The target is a DUF1871 family protein from Bacillaceae, possibly a single domain of it. The binder is a nanobody, and residues are numbered sequentially along each chain rather than by an antibody scheme.

Target sequence: MEKGAIYTHFPQGCVLIAYKEEINMERSANNVVTKHVNNWDPELLLEMGAPDDEYEFEIERITKEISRCQDEIEVAEVIKDIFDDSFGRDFPLEECLEIAKKIWVNLHN

Starting nanobody: QVQLQESGGGLVQAGGSLRLSCAASGSSVSDYAMDWDRQAPGKQRELVATILRGGRTYYADSVKGRFTISRDNAKNTVYLQMNSLKPEDTAVYYCNARDFLTSRNVENYWGQGTQVTVSS

Computed backbone of the complex, before any changes:
């Protein structure tokens, strides 16, 4: 009961526990997406000297969609849709799938 | 501010070679990250190759080992040597200069594009 959960005999305690668990899952997913997107660096922005939060807008969008994904192929489609939109370039689905597989494995292990 | 003019495109048979040129004026190519992008009919533009200000180069997986980007500062020109060409390399090729000022203020300067057509 002590692992960041608050349990009370009031109904509010159940809502707070669920809310805290949702926040923790989003933070974990955001960290995983950040790691793999920054390592990918497909626009070479980090290589050019941009700070490590350069892709944070794309990462946030991916993180918000990822909980609805059923497999790594759907994750790859989300990554591609968001990056194509943000940068006006075609990011090959096969390249996005390589990143998506790493993200998927890390989120489900 | 920097102006870019591509040349060297044309029709070539599969397995052949072409060299594209991107002549710059108004500023030195050495002050920018220089990209080659391509756009096939009905598709979005994709990044093909980049040469950074320090000379480090990067390539799309689809062209690694076949294409080489280089820069000649004396002629203020960036080149794309394309070898072992395939029909899927058919596209309009664009030169781009990126002036990275801040994380949210990247300026892009594009050329007009040059057509490359690879026949089987």
């Amino acid at each position: 009961m002590e692992k960041g959960a608050i349990y009370t005999h009031f109904p509010q305690g159940c809502v707070l526990i669920a809310y805290k668990e949702e926040i923790n899952m989003e933070r974990s997913a955001n960290n995983v997406v950040t790691k793999h997107v920054n390592n990918w660096d497909p626009e070479l922005l980090l290589e050019m000297g941009a700070p490590d939060d350069e892709y944070e807008f794309e990462i946030e969008r991916i993180t918000k969609e990822i909980s609805r994904c059923q497999d790594e192929i759907e994750v790859a489609e989300v990554i591609k849709d968001i990056f194509d939109d943000s940068f006006g370039r075609d990011f090959p689905l096969e390249e996005c799938l390589e990143i998506a597989k790493k993200i998927w494995v890390n989120l489900h292990n | 501010q920097v102006q870019l003019q591509e040349s060297g495109g044309g029709l070539v048979q599969a397995g052949g070679s072409l060299r594209l040129s991107c002549a710059a004026s108004g500023s030195s190519v050495s002050d920018y990250a220089m990209d080659w992008d391509r756009q096939a009919p009905g598709k979005q533009r994709e990044l093909v190759a980049t040469i950074l200000r320090g000379g480090r180069t990067y390539y799309a997986d689809s062209v690694k080992g076949r294409f080489t980007i280089s820069r000649d500062n004396a002629k203020n020109t960036v080149y794309l040597q394309m070898n072992s060409l395939k029909p899927e390399d058919t596209a309009v090729y664009y030169c781009n200069a990126r002036d990275f000022l801040t994380s949210r203020n990247v300026e892009n300067y594009w050329g007009q594009g040059t057509q490359v057509t690879v026949s089987s």

The site spans helices and loops of the target. It combines a nonpolar patch (Leu44, Leu45, Met48, Ala50, Pro51), acidic residues (Glu43, Glu47, Glu54, Glu58) and a loop bearing Arg89 and Asp90. All structures here are modelled, and every effect on binding comes from calculation rather than experiment.

## Round 1

What do p.Phe100Trp and p.Val106Thr do in the nanobody's CDR3? Predicted binding is greatly improved, and this variant becomes the current lead. Trp100 keeps phenylalanine's packing against target Leu45, Met48 and Ala50, and its larger ring also reaches Pro51 and Glu54. Thr106 gives up valine's faint touch on target Leu45. Binder Arg104 meanwhile switches its salt bridge from target Glu56 to Glu58. The broader aromatic surface plausibly helps, though neither substitution is tested alone.

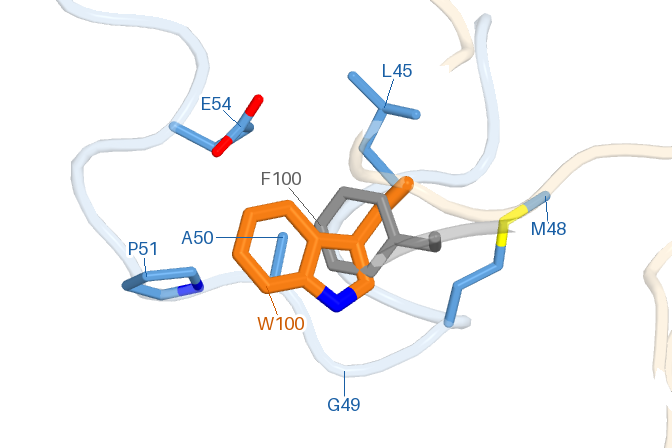
Old (gray) and new (orange) side chains of p.Phe100Trp are overlaid near target Leu45, Met48, Pro51 and Glu54 (blue). These views use one predicted model apiece and draw its polar contacts as dashes; the text goes by what most predictions agree on, which may be fewer bonds.

## Round 2

How does CDR1 take p.Ala33Trp with p.Asp35Pro? The variant comes out far behind in the prediction, with no reliable binding pose. In the current lead, Ala33 rests against target Met48 and Asp35 pairs with target Arg89. Tryptophan may be too bulky here, while proline removes the charge and could distort the strand.

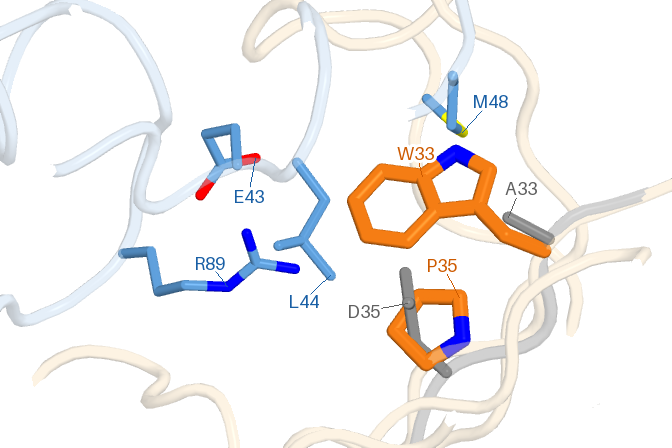
Substitutions p.Ala33Trp and p.Asp35Pro are shown with target Met48 and Arg89.

## Round 3

What about p.Tyr58His in CDR2 and p.Asp99Glu in CDR3? Predicted affinity is higher, so both join the current lead. The smaller His58 keeps tyrosine's packing on target Leu44 and its hydrogen bond to Glu47, while position 99 still only grazes target Met48. Binder Trp100 gains a hydrogen bond to target Glu54 but leaves Leu45 and Met48, and binder Arg98 now packs against Met48. The benefit may lie in this resettling.

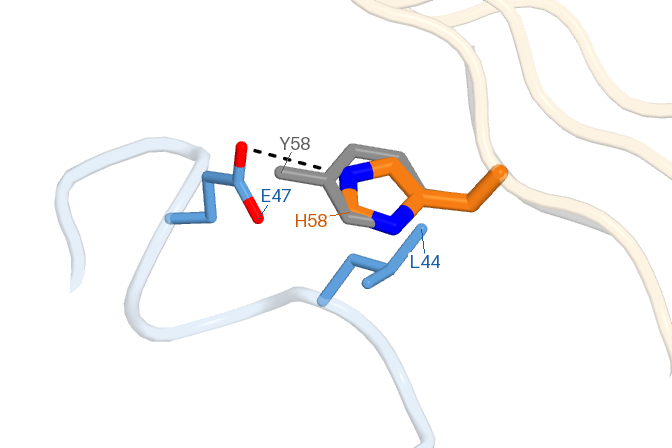
Substitution p.Tyr58His appears beside target Leu44 and Glu47.

## Round 4

What happens with p.Leu52Ser in CDR2 and p.Arg98Tyr in CDR3? The pair is far inferior by the score, and its placement is uncertain. Serine is short for Leu52's packing against target Glu47. Tyrosine may be unable to copy Arg98, which hydrogen-bonds to the backbone of target Glu43 while lying against Met48.

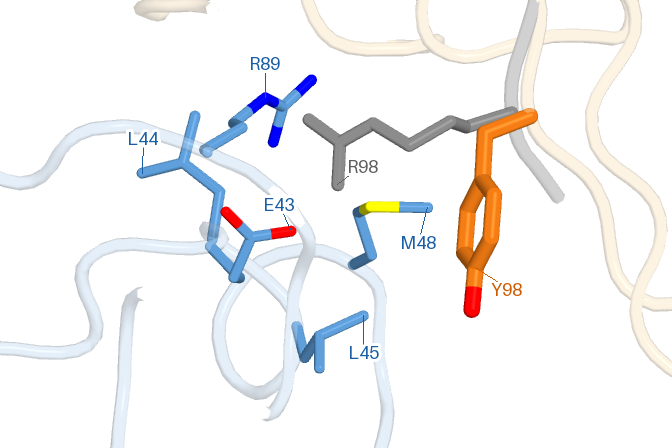
Substitution p.Arg98Tyr is laid onto the earlier pose near target Glu43 and Met48.

## Round 5

How do p.Asn96His and p.Arg98Pro fare in CDR3? They are expected to hurt badly, and no dependable pose emerges. Asn96 only brushes target Arg89, so it has little to lose directly. Proline cannot supply Arg98's side-chain hydrogen bond, which seems the likelier problem.

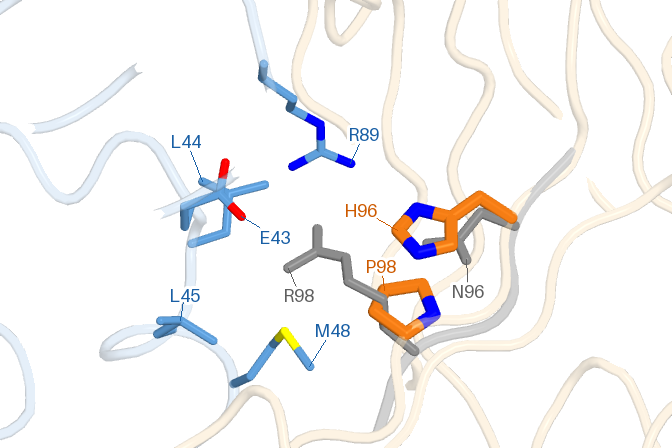
Substitutions p.Asn96His and p.Arg98Pro are laid onto the earlier pose near target Glu43, Met48 and Arg89.

## Round 6

What follows from p.Thr50Pro in CDR2 and p.Ser103Asp in CDR3? Predicted binding is sharply reduced. Pro50 packs on target Leu44 as threonine does, but Asp103 loses serine's light contact with target Glu54. Binder Trp100 and Arg104 each lose a hydrogen bond to that glutamate too, suggesting that CDR3 is disturbed.

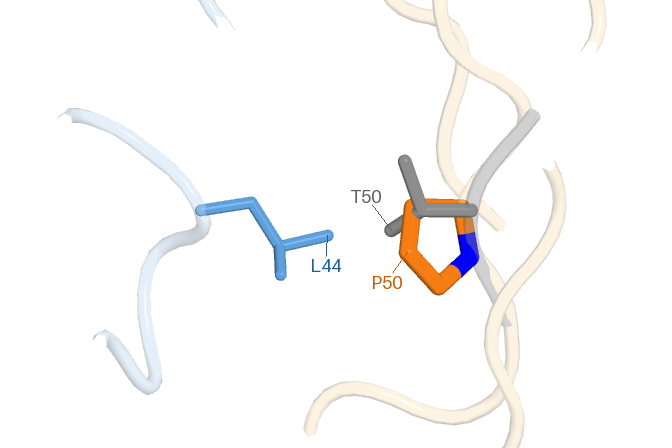
Substitution p.Thr50Pro is shown against target Leu44.

## Round 7

And if p.Arg56Asn in CDR2 accompanies p.Ser103Asn? This variant comes out behind in the prediction. Neutral Asn56 reduces the salt bridge with target Glu47 to a hydrogen bond, and Asn103 finds no stable partner. Binder Arg104 also moves from target Glu54 and Glu58 to Asp53 and Glu56. Either change could account for the decline.

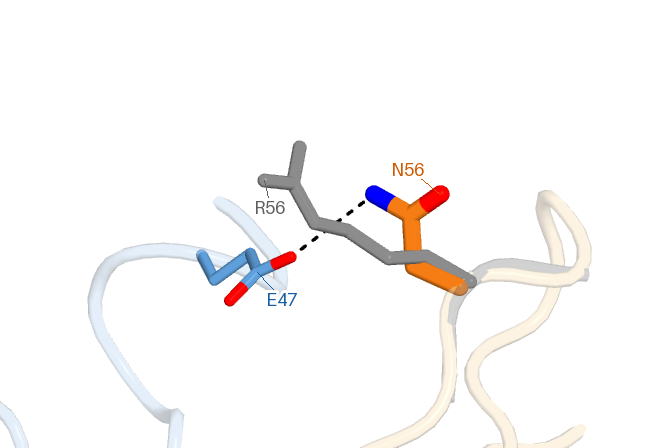
Substitution p.Arg56Asn is drawn with target Glu47.

## Round 8

What comes of p.Trp100Arg and p.Thr106Pro? Predicted affinity is much lower, and the nanobody shifts on the target. Arg100 merely skims target Asp52, abandoning tryptophan's contacts with Ala50, Pro51 and Glu54. Pro106 loses the packing on target Leu45 that Thr106 has in the current lead. Even beside acidic residues, positive charge appears a poor replacement for a broad ring.

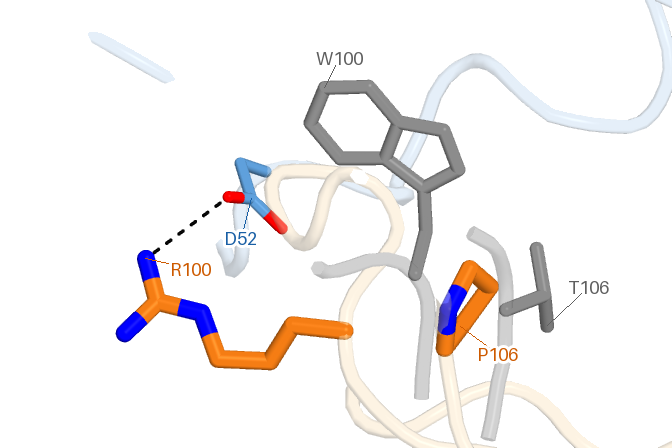
Substitutions p.Trp100Arg and p.Thr106Pro appear near target Asp52, with the old binder laid onto the new pose.

## Round 9

What is the effect of p.Asp35Trp with p.Leu52Met? Predicted binding is essentially unchanged, so the current lead stays. Trp35 trades the salt bridge with target Arg89 for packing on Glu43 and Leu44, and binder Asp37 loses its bridge to Arg89 as well. Met52 extends leucine's contact with target Glu47 to Leu44 and Met48. The added packing may offset the lost charge pairs.

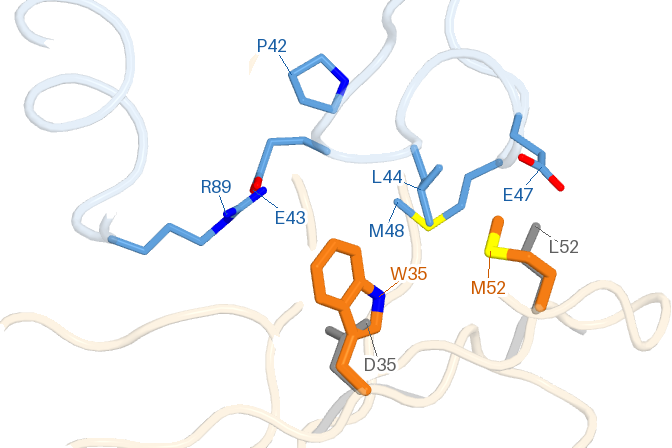
Substitutions p.Asp35Trp and p.Leu52Met are shown among target Glu43, Leu44, Glu47, Met48 and Arg89.

## Round 10

Where do p.Asp35Gly and CDR3's p.Arg104Lys leave the design? It is markedly inferior by the score. Gly35 drops the bridge to target Arg89 with no packing in return. Arg104 hydrogen-bonds to target Glu54, lies against Phe57 and pairs with Glu58, whereas Lys104 only grazes Glu54 and Glu56. Arginine's flat, multi-donor tip may matter beyond its charge.

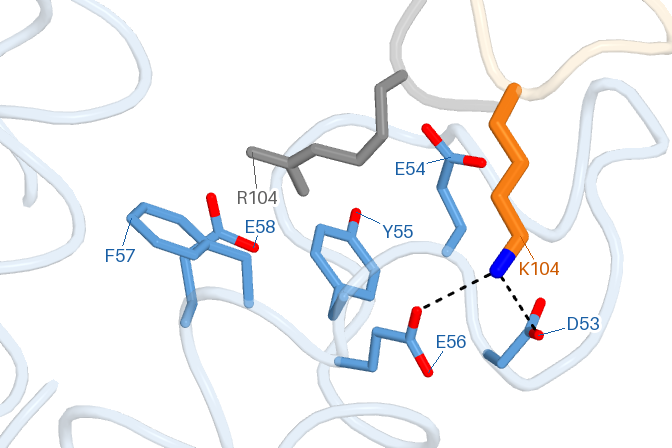
Substitution p.Arg104Lys is shown with target Glu54, Glu56, Phe57 and Glu58.

## Round 11

How does the model treat p.Arg98Met with p.Ser103Arg? Computed affinity is far lower, without a trustworthy pose. Methionine could pack against target Met48 but cannot donate Arg98's hydrogen bond. Arg103 puts a long side chain where serine just reaches target Glu54, and its share of the loss is unclear.

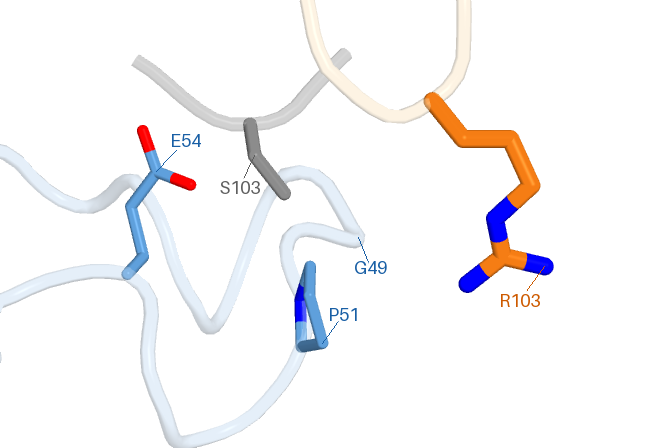
Substitution p.Ser103Arg is laid onto the earlier pose near target Pro51 and Glu54.

## Round 12

What if p.Asp35Lys is paired with p.Arg56Tyr? The combination is expected to hurt greatly, and the model cannot place it with confidence. Lys35 would face target Arg89 with a like charge instead of an opposite one, and Tyr56 cannot keep the salt bridge to target Glu47.

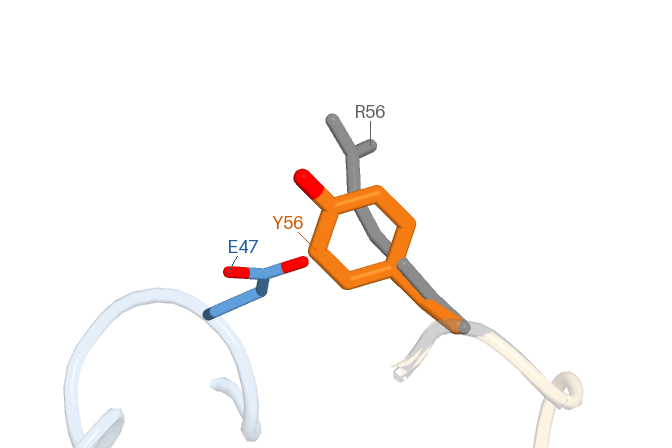
Substitution p.Arg56Tyr is laid onto the earlier pose beside target Glu47.

## Round 13

What do p.Leu52Gly and p.Arg104Gly bring? The design falls far behind in the prediction and lacks a credible pose. Glycine strips away the side chains that meet target Glu47 at one position and Phe57 and Glu58 at the other. It may also loosen both loops.

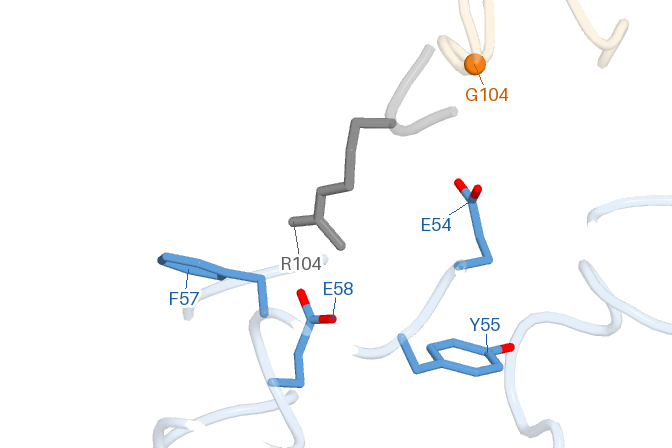
Substitution p.Arg104Gly is laid onto the earlier pose near target Glu54, Phe57 and Glu58.

## Round 14

How do p.Thr50Ile and p.Arg104Tyr compare? Predicted binding is heavily reduced, and the pose is unresolved. Isoleucine could in principle take over Thr50's packing on target Leu44. Tyrosine cannot form Arg104's salt bridge with target Glu58, making it the more plausible cause.

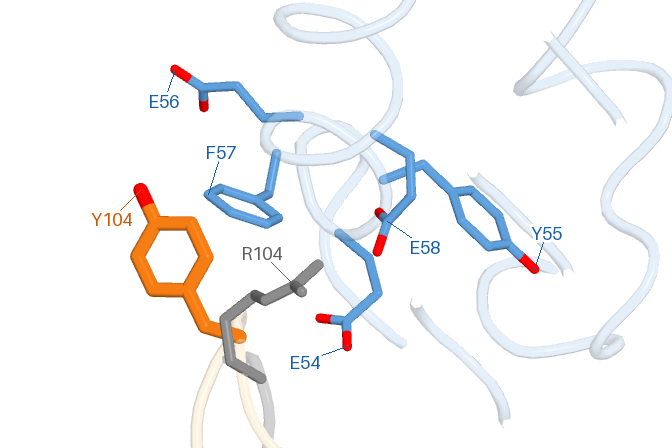
Substitution p.Arg104Tyr appears with target Glu54, Phe57 and Glu58.

## Round 15

What does p.Arg98Met do alongside p.Thr102Asn in CDR3? This pair is also far inferior by the score, with no convincing pose. Thr102 is only marginally in contact with target Glu54. Met98 now fares poorly with different partners, which points toward the loss of arginine without proving it.

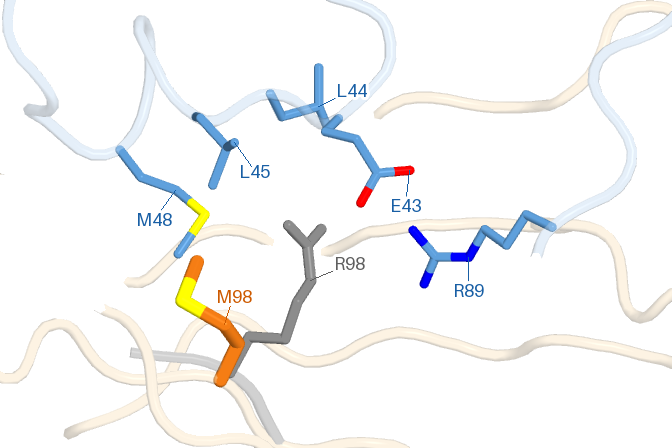
Substitution p.Arg98Met is laid onto the earlier pose near target Glu43 and Met48.

## Round 16

What results from p.Leu52Val and p.Asn96Tyr? Predicted affinity drops steeply. The shorter Val52 packs on target Met48 instead of Glu47, while Tyr96, like asparagine, hardly meets target Arg89. Binder Arg98 loses its packing on Met48, and Trp100 its hydrogen bond to target Glu54. Other contacts form, however, so the size of the drop is not well explained.

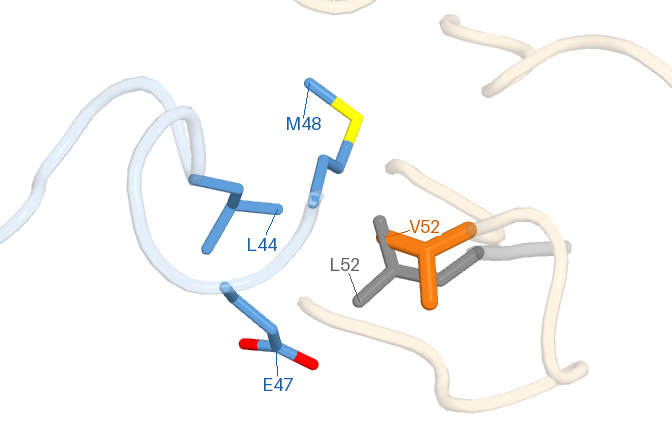
Substitution p.Leu52Val is shown with target Leu44, Glu47 and Met48.

## Round 17

What about p.Arg56Leu with p.Ser103Leu? They are expected to hurt considerably. Leu56 retains only a faint touch on target Glu47 in place of the salt bridge, and binder His58 loses its hydrogen bond there too. Leu103 gains packing on target Asp53 and Glu54, which apparently does not compensate.

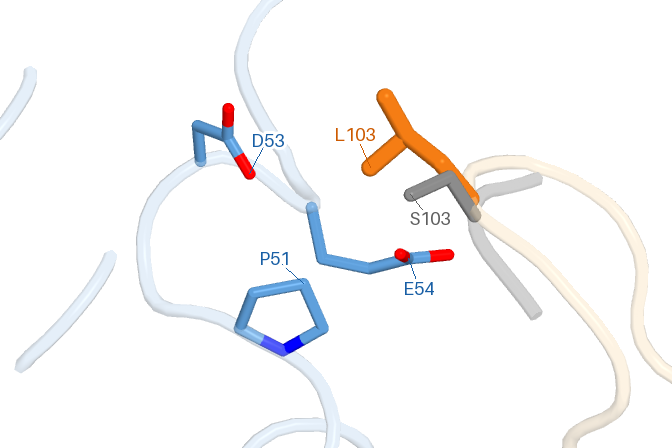
Substitution p.Ser103Leu is drawn near target Pro51, Asp53 and Glu54.

## Round 18

How does CDR2 respond to p.Arg56Glu and p.His58Trp? The variant comes out far behind in the prediction. Glu56 no longer engages target Glu47, whose charge it now shares. Trp58 keeps histidine's packing on target Leu44 but not its hydrogen bond to Glu47. As in round 17, losing both polar links probably costs the design.

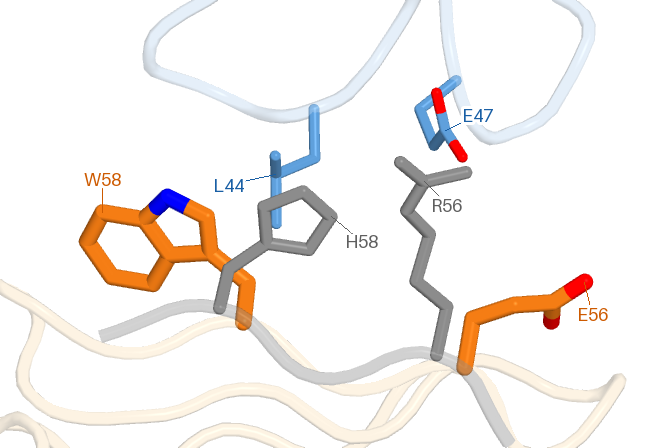
Substitutions p.Arg56Glu and p.His58Trp are shown with target Leu44 and Glu47.

## What this target wants

The best design is that of round 3, carrying p.Tyr58His, p.Asp99Glu, p.Phe100Trp and p.Val106Thr. It is far superior to the start by the score, although its modelled interface is only moderately confident.

Final nanobody: QVQLQESGGGLVQAGGSLRLSCAASGSSVSDYAMDWDRQAPGKQRELVATILRGGRTHYADSVKGRFTISRDNAKNTVYLQMNSLKPEDTAVYYCNAREWLTSRNTENYWGQGTQVTVSS

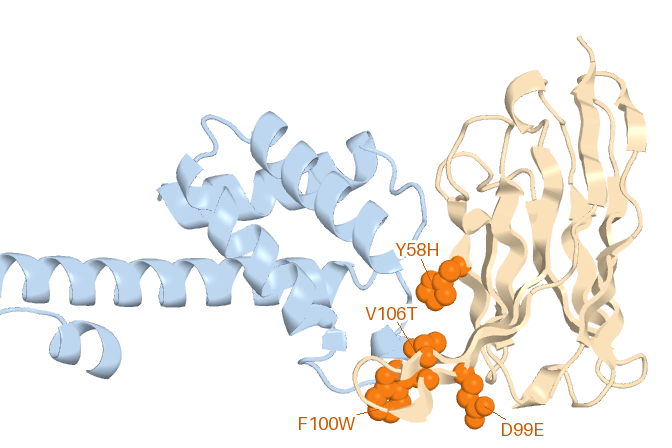
The final complex shows the target in pale blue and the binder in pale orange, with substituted side chains as orange spheres.

Because substitutions come in pairs, preferences at single positions are inferences. In CDR3, the predictions favor a broad aromatic at 100, over target Ala50, Pro51 and Glu54. They favor arginine at 98, for target Glu43 and Met48, and at 104, for target Glu54, Phe57 and Glu58.

In CDR2, they favor surrounding target Glu47 with arginine at 56, a hydrogen-bonding ring such as histidine at 58, and leucine or methionine at 52. Binder Asp35 and framework Asp37 complement target Arg89, though tryptophan at 35 is tolerated alongside Met52.

The predictions argue against replacing Arg56, Arg98 or Arg104, shrinking position 52, enlarging Ser103, or introducing proline or glycine at the interface positions tried.